# Fitting a nanobody to a charged helical surface

How does a binder grip a surface where oily side chains sit among charged ones? Covering the oily groups releases water, but covering a charge is costly unless the binder supplies a partner for it. That is the problem posed by a mostly helical site on FEZ08_09760, a UPF0122 protein from the Terrabacteria group. The structures here are modeled, and their consequences for binding are estimates that no experiment has tested.

The target sequence is: MEKKVRLISLYELYQQLFTEKQQAYFEEYYFEDLSLAEIAENHQVSRNAVHDQVKKVEHGLETYEAKLGMLEMAMTYEQLLEKIYAAESLETVKALLDEARIEVEVTIGRD

The starting binder, a nanobody of 113 residues, is: DVQLQASGGGSVQAGGSLRLSCVASQNILSFLYIGWYRQVPGSQRERVALINRLTTYYAGSVEGRFTISRDNAKNSIYLQMNNLKPEDSAVYYCRADSSDSYWGQGTQVTVSS

Predicted starting complex, target first:
Amino acid sequence: MEKKVRLISLYELYQQLFTEKQQAYFEEYYFEDLSLAEIAENHQVSRNAVHDQVKKVEHGLETYEAKLGMLEMAMTYEQLLEKIYAAESLETVKALLDEARIEVEVTIGRD
Amino acid sequence: DVQLQASGGGSVQAGGSLRLSCVASQNILSFLYIGWYRQVPGSQRERVALINRLTTYYAGSVEGRFTISRDNAKNSIYLQMNNLKPEDSAVYYCRADSSDSYWGQGTQVTVSS
């Protein structure tokens, strides 16, 4: 997965865990294509301060994903749903659901 | 090559409503995000509203007044603009983003007091 695509996908999931300032800087950089210098001018701070905050958000996104795994889980469910939608028999659907149930039990420690 | 065709701009009095439409030449679920930007001459383009898989993003100045939506079957997004104000006057652009950015032609929105 390309770095920009990954970071924006993670941001969709974890954005509420960051401060309003961090959200503004990240969105201006990644959604509005502003340079660090332009963001710094808009907020009357140094370019280094903006850079540090954007990097802190990028690192924080990966840290949250390493601990919580929400993107990995979302991708797993999406792949399962695609397989179920494409299935041509009830037997295939039940097999996919049985496999998914085992994975859930492993993930939450119920086995 | 991605093509985005925006429509629905026009003139309206303050307090009025407009609905912008943007039709993409490909499945809009293939984009990382898609949405609306606006620009007043001499200023930077600003994000108005974006939609990606699960989340919508709005500029603070339009939140509560504008609503972005999509129709995947028609490869289209919409911007419902209610309670329009003179400061909403701008050229509005449809943008889709993936590894590259794609821009539609602008559509003028003019709000008179």

Numbering runs sequentially along each chain, without an antibody numbering scheme. In the starting model, the binder's CDR1 loop lays L32 and Y33 against the target's V5, I8 and F31. CDR2 gathers around the target's E12 and F31, while CDR3 forms salt bridges with its K4 and D33. Each round makes one or two swaps in the template, meaning the best design so far.

## CDR2 and the CDR3 edge

True or false: with N52→Y/T55→S in CDR2, the binder is predicted to bind about as well as before? False; it is predicted to bind better, and becomes the template. The binder's N52 hydrogen-bonds to the target's E12. Tyrosine gives up that bond but rests against both E12 and the target's F31. Meanwhile S55 keeps threonine's backbone hydrogen bond to E12 and adds a second bond. The pair may help by covering more nonpolar surface while keeping the acid partnered, though neither swap can take the credit alone.

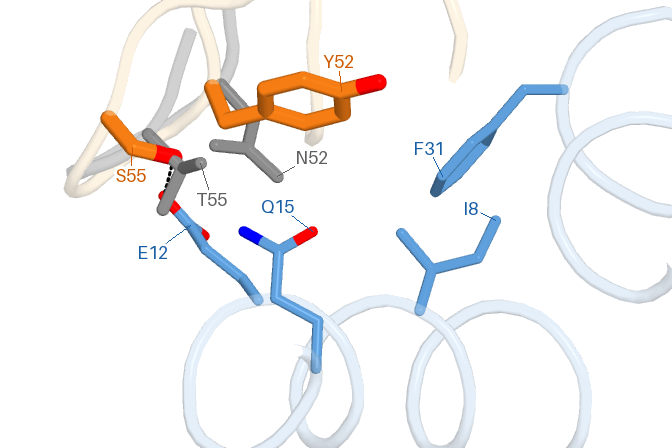
N52→Y/T55→S beside the target's I8, E12, Q15 and F31, with old side chains in gray, new ones in orange and target residues in blue. The close-ups each come from a single predicted structure, whose polar contacts are dashed; only those that persist from model to model count as bonds in the text.

Does S98→Y/S101→N, in CDR3, lose predicted affinity? Yes, and the template stays. Both serines only graze the target, near its K4. The new tyrosine leans on the target's V5, and the asparagine just brushes its D33. These contacts don't explain the loss, but they show that an extra contact need not improve a design.

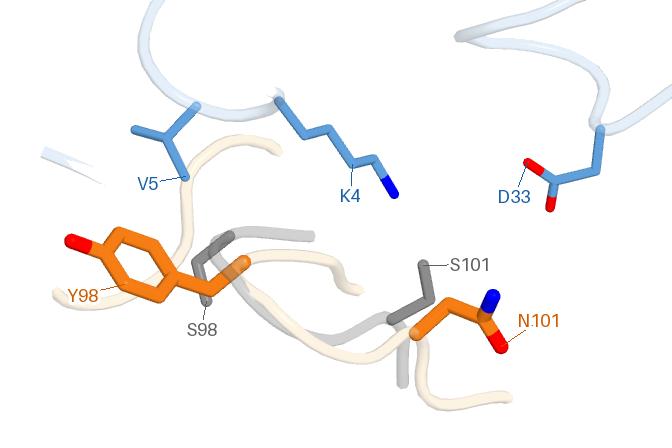
S98→Y/S101→N with the target's K4, V5 and D33.

## Where CDR1 and CDR2 meet the target's helices

Is Y33→W/Y52→D, spanning CDR1 and CDR2, a favorable change? No, it is predicted to be strongly unfavorable. The two tyrosines cover the target's I8, E12 and F31, and without them the model finds no reliable placement for the binder. An aspartate facing E12 could be repelled, but the bulkier tryptophan may also contribute.

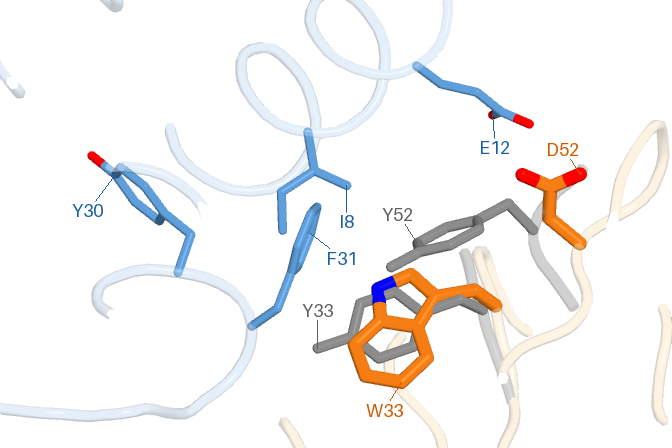
Y33→W/Y52→D laid onto the earlier design's pose, with the target's I8, E12, Y30 and F31.

Is complex formation favored or disfavored by L32→E in CDR1? Heavily disfavored, the calculation says. Leucine nestles against the target's V5 and I8, whereas the glutamate variant has no trustworthy pose. Putting a charge on that oily patch could be costly, at least in this template, but there are no new contacts to check the idea against.

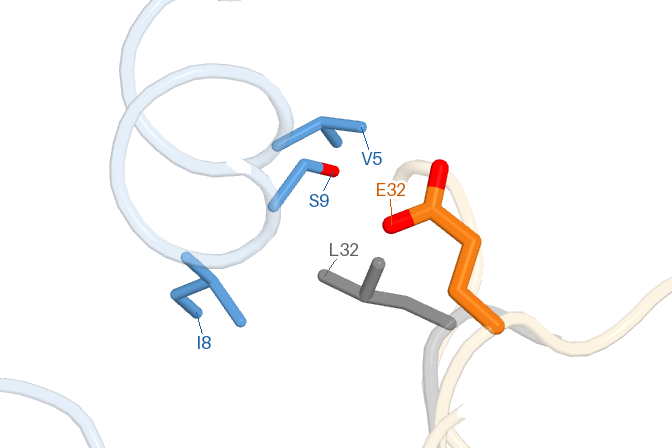
L32→E laid onto the earlier design's pose, with the target's V5, I8 and S9.

Would it be true to say that L54→K, in CDR2, leaves predicted binding about equal? No; the variant comes out far worse. The binder's L54 lies against the target's E12 and L13, and its backbone hydrogen-bonds to E12. Lysine looks like a natural partner for an acid, yet the model cannot settle on a complex, and the old contacts don't tell us why.

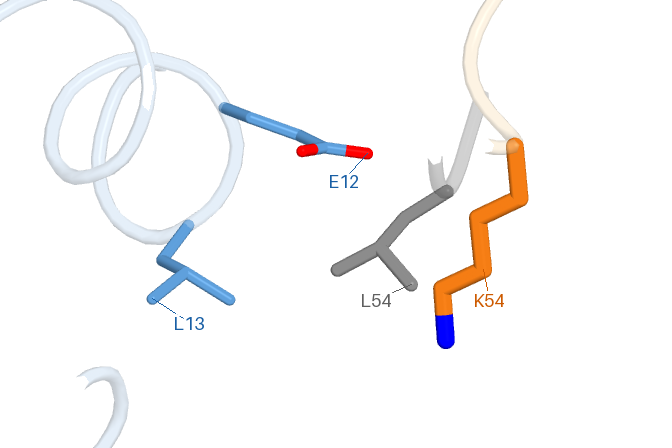
L54→K with the target's E12 and L13.

## Around the target's E12

Does Y52→L, in CDR2, cost any affinity? No, it brings a predicted gain, and this variant is the new template. Leucine stays against the target's E12 but gives up tyrosine's contact with F31. Its neighbors adjust: the binder's L50 regains F31, and Y57 touches the target's Y11 and hydrogen-bonds to its Q15. A few other contacts go, but the smaller side chain plausibly lets the loop seat better.

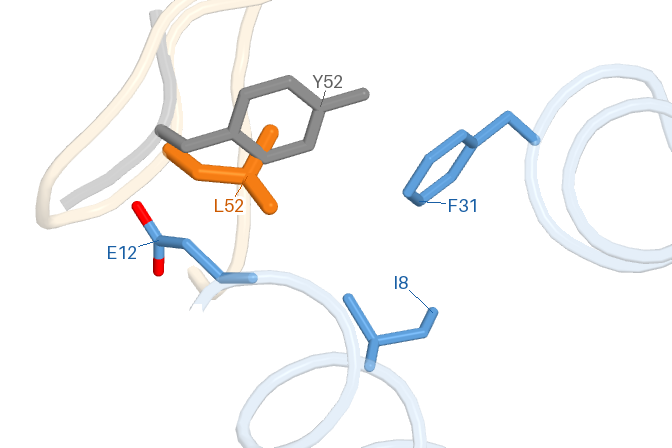
Y52→L with the target's I8, E12 and F31.

Would L52→Y/L54→M, both in CDR2, be a change for the better? No, the prediction is unfavorable. Tyrosine reaches the target's F31 again, and the binder's L50 again loses it. Methionine keeps the backbone bond to the target's E12 but no longer rests against that residue. Since this round undoes the previous gain, the tyrosine alone might account for the decline.

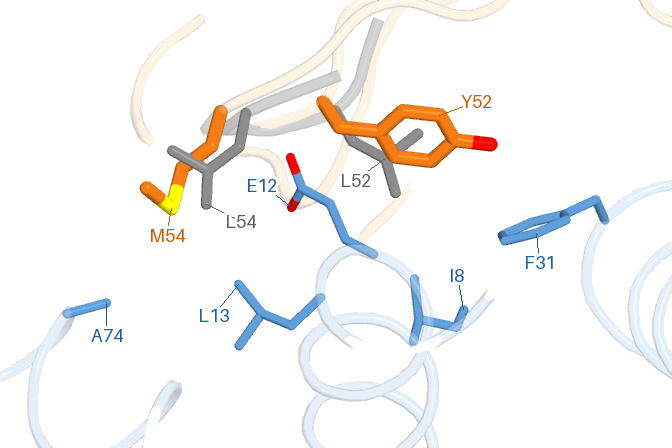
L52→Y/L54→M with the target's I8, E12, L13, F31 and A74.

Does L54→R, in the same loop, favor or disfavor the complex? Neither; computed binding is about the same, so the template keeps leucine. Arginine preserves both the backbone bond and the packing at the target's E12, and adds salt bridges to its E12 and E78. Those bridges may only just repay the cost of pulling charged groups out of water. Positive charge is evidently tolerated here, so charge alone cannot explain the earlier lysine result, which also came from a different template.

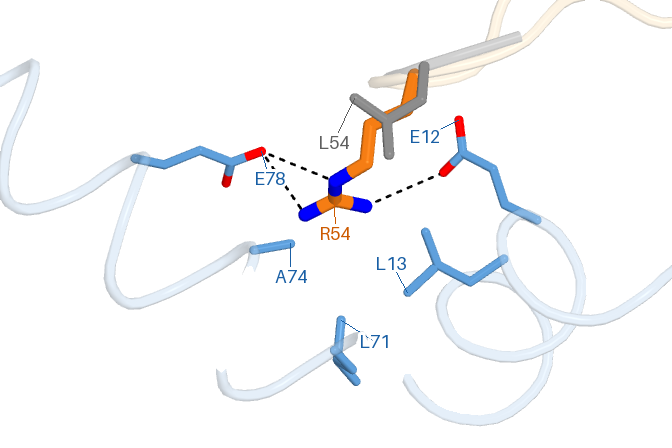
L54→R with the target's E12, L13, L71, A74 and E78.

## The patch at the target's V5 and I8

True or false: the CDR1 variant L32→P/Y33→V and the template are expected to bind about equally? False; the variant is expected to bind much worse. The binder's L32 covers the target's V5 and I8, and Y33 meets its F31. Proline and valine make only glancing contacts, and the binder's L50 slips off F31 too. The shorter side chains probably cannot fill the space, and proline may also distort the loop.

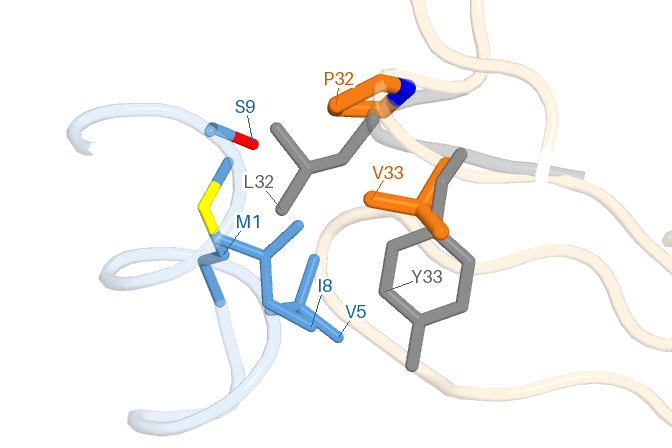
L32→P/Y33→V, with the old binder laid onto the new pose, near the target's M1, V5, I8 and S9.

Is affinity lost with L32→K in CDR1? Yes, the predicted loss is large. Lysine still touches the target's V5 but lets go of I8, and CDR3 loses hydrogen bonds to the target's E2 and K4. A positive charge may be unwelcome so close to K4.

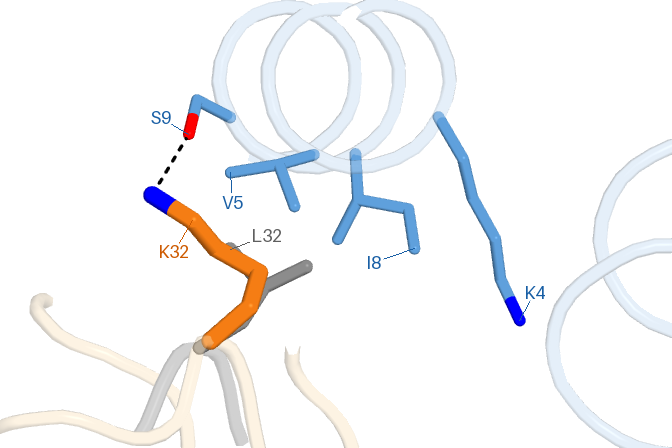
L32→K with the target's K4, V5, I8 and S9.

And is L32→E favorable, now that the template carries L52? It is predicted to be neutral, and is not carried forward. Glutamate also keeps the target's V5 and loses I8, but it hydrogen-bonds to the target's S9, while the binder's Y33 picks up I8. That compensation may be what lysine lacks. The same swap fared far worse alongside Y52, so its effect seems to depend on the surrounding design, or on how reliably the model finds a pose.

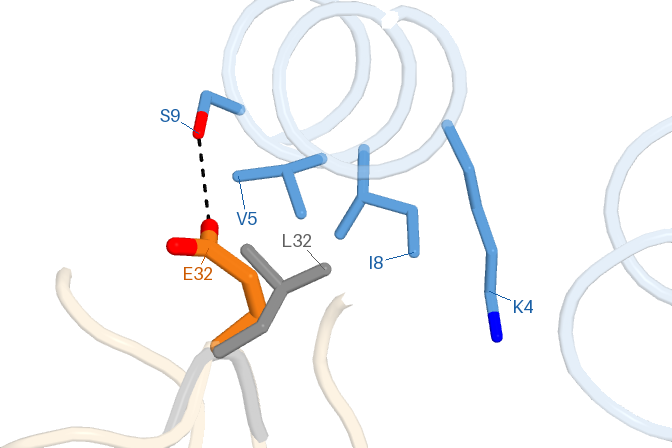
L32→E with the target's K4, V5, I8 and S9.

## CDR2 between the target's F31 and E78

Is complex formation helped or hindered by L54→R/Y57→L in CDR2? Helped, according to the model, and both swaps enter the template. Arginine again bridges to the target's E12 and E78. The binder's Y57 touches the target's Y11, Q15, E27 and F31, while leucine keeps only F31. Elsewhere, the binder's L52 now reaches F31, and its framework Q44 hydrogen-bonds to the target's N42. Because arginine alone was neutral, the gain points to Y57→L, at least in arginine's company. A compact side chain may let the others close more snugly around F31.

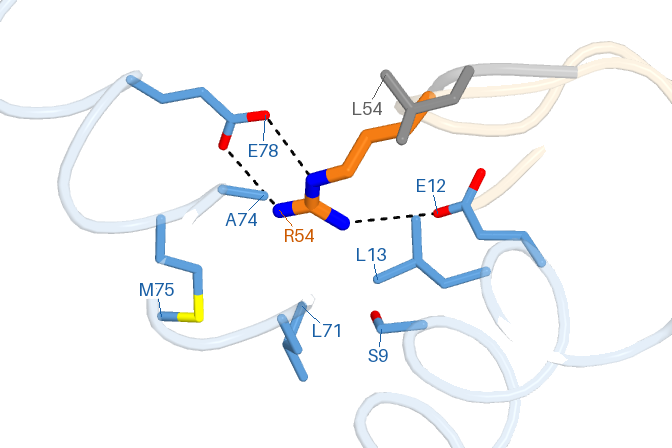
L54→R with the target's S9, E12, L13, L71, A74, M75 and E78.

Is it true that R53→Y, in CDR2, makes little difference to predicted binding? No; the variant is worse. The binder's R53 hardly engages the target in this template, whereas tyrosine hydrogen-bonds to the target's E78, lies against it, and bonds to E12 through its backbone. However, the binder's R54 loses its salt bridge to E12, and L52 loses F31. Those losses, or the removal of a positive charge near acids, may outweigh the new contacts.

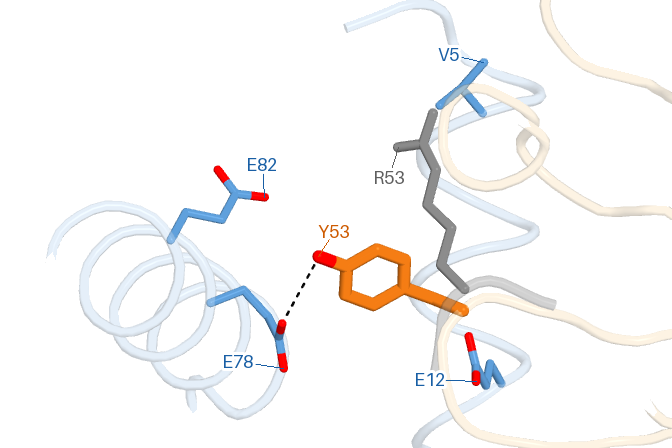
R53→Y with the target's V5, E12, E78 and E82.

## The target's I8, F31 and neighboring acids

Does the binder lose affinity with Y33→E/L50→M, in CDR1 and CDR2? Yes, a great deal by prediction. Both original residues press on the target's F31, and Y33 also covers its I8. The variant yields no convincing complex. Trading a ring for an acid on this nonpolar surface is the likelier culprit, though methionine is never tested alone.

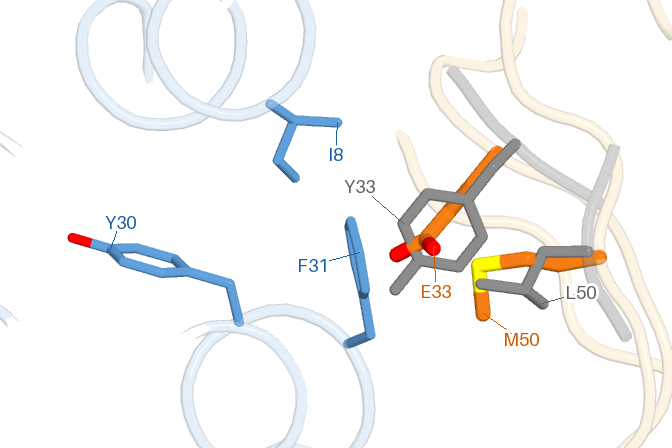
Y33→E/L50→M with the target's I8, Y30 and F31.

Could Y33→W/R54→L, in the same two loops, count as favorable? No, modeled binding is worse. Tryptophan keeps the target's I8 and F31 and adds its K4. Leucine touches the target's L13 but forfeits the salt bridges to E12 and E78. Either swap could be responsible. Still, tryptophan can sit in a modeled complex here, which casts more suspicion on the aspartate in Y33→W/Y52→D.

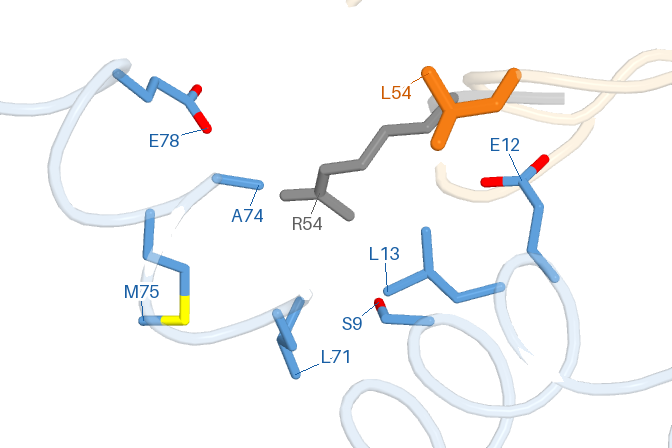
R54→L with the target's S9, E12, L13, L71, A74, M75 and E78.

Is the complex favored or disfavored by L52→E/R54→N in CDR2? It is predicted to be strongly disfavored. The binder gives up a leucine spanning the target's E12 and F31 and an arginine paired with two acids, and no dependable pose emerges. Adding a negative charge near E12 while removing a positive one plausibly turns attraction into repulsion.

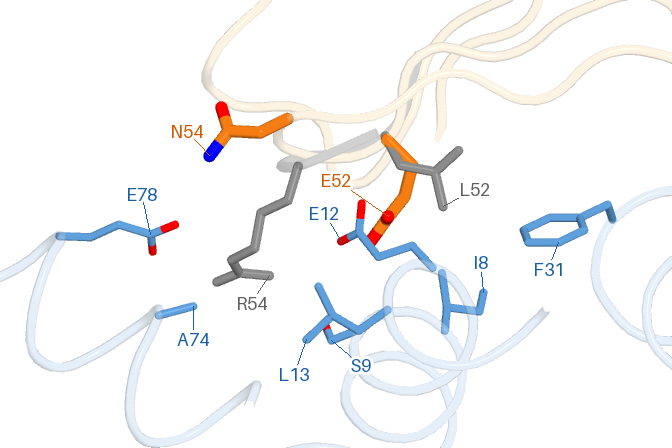
L52→E/R54→N laid onto the earlier design's pose, with the target's I8, S9, E12, L13, F31, A74 and E78.

True or false: Y33→R/R53→P, in CDR1 and CDR2, should bind about as well as the template? False; it is predicted to bind far worse. The binder's Y33 covers the target's I8 and F31, while R53 only skims the surface. The variant cannot be placed with confidence. Arginine may be a poor substitute for the ring, and proline may bend CDR2, but the two effects cannot be separated.

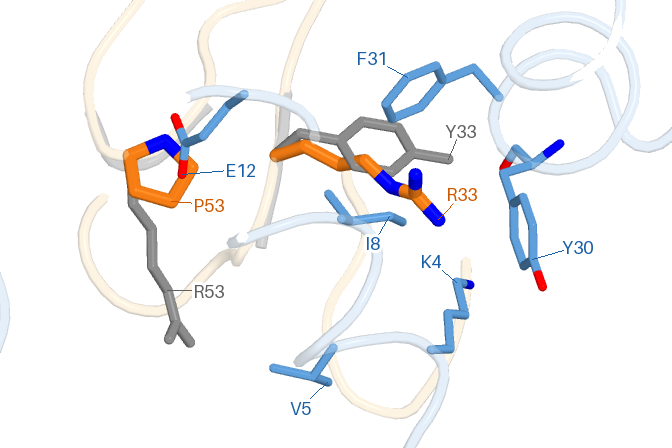
Y33→R/R53→P laid onto the earlier design's pose, with the target's K4, V5, I8, E12, Y30 and F31.

## What this target wants

The best design overall carries N52→L/L54→R/T55→S/Y57→L, all in CDR2. It is predicted to bind far better than the start, with moderate confidence in the modeled interface.

Its sequence is: DVQLQASGGGSVQAGGSLRLSCVASQNILSFLYIGWYRQVPGSQRERVALILRRSTLYAGSVEGRFTISRDNAKNSIYLQMNNLKPEDSAVYYCRADSSDSYWGQGTQVTVSS

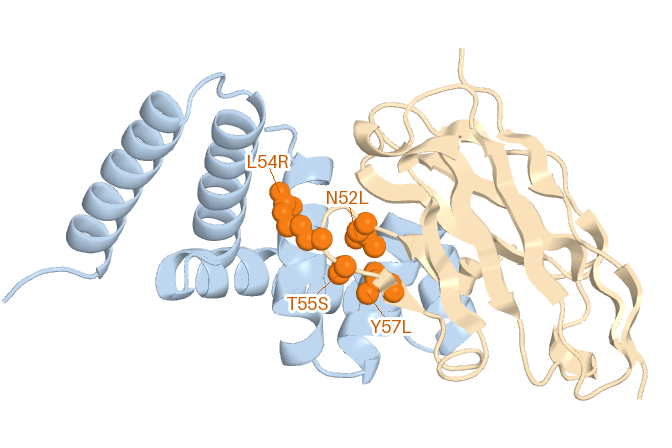
The whole final complex, with the target in pale blue, the binder in pale orange and the side chains that differ from the start as orange spheres.

The predictions favor nonpolar cover for the target's V5, I8 and F31. The binder's L32 and Y33 provide it from CDR1, and its L50, L52 and L57 cluster on F31. At positions 52 and 57, leucine fares better than tyrosine despite making fewer contacts of its own.

The target's acids call for polar partners. The binder's S55 and the backbone at position 54 hydrogen-bond to E12, and R54 bridges to E12 and E78, although that arginine brings no predicted gain alone. Around this core, the binder's R47, R95 and D97 pair with the target's E27, D33 and K4 respectively, while framework Y37 and Q44 add hydrogen bonds. None of those five is tested by a swap.

The predictions argue against lysine at binder position 32 and against replacing R53 with tyrosine. Lysine at 54 fares badly in the one template tried, and glutamate at 32 is neutral at best. Acids at 52, charged or small residues at 33, and prolines in these loops also look risky, though that evidence comes entirely from paired swaps.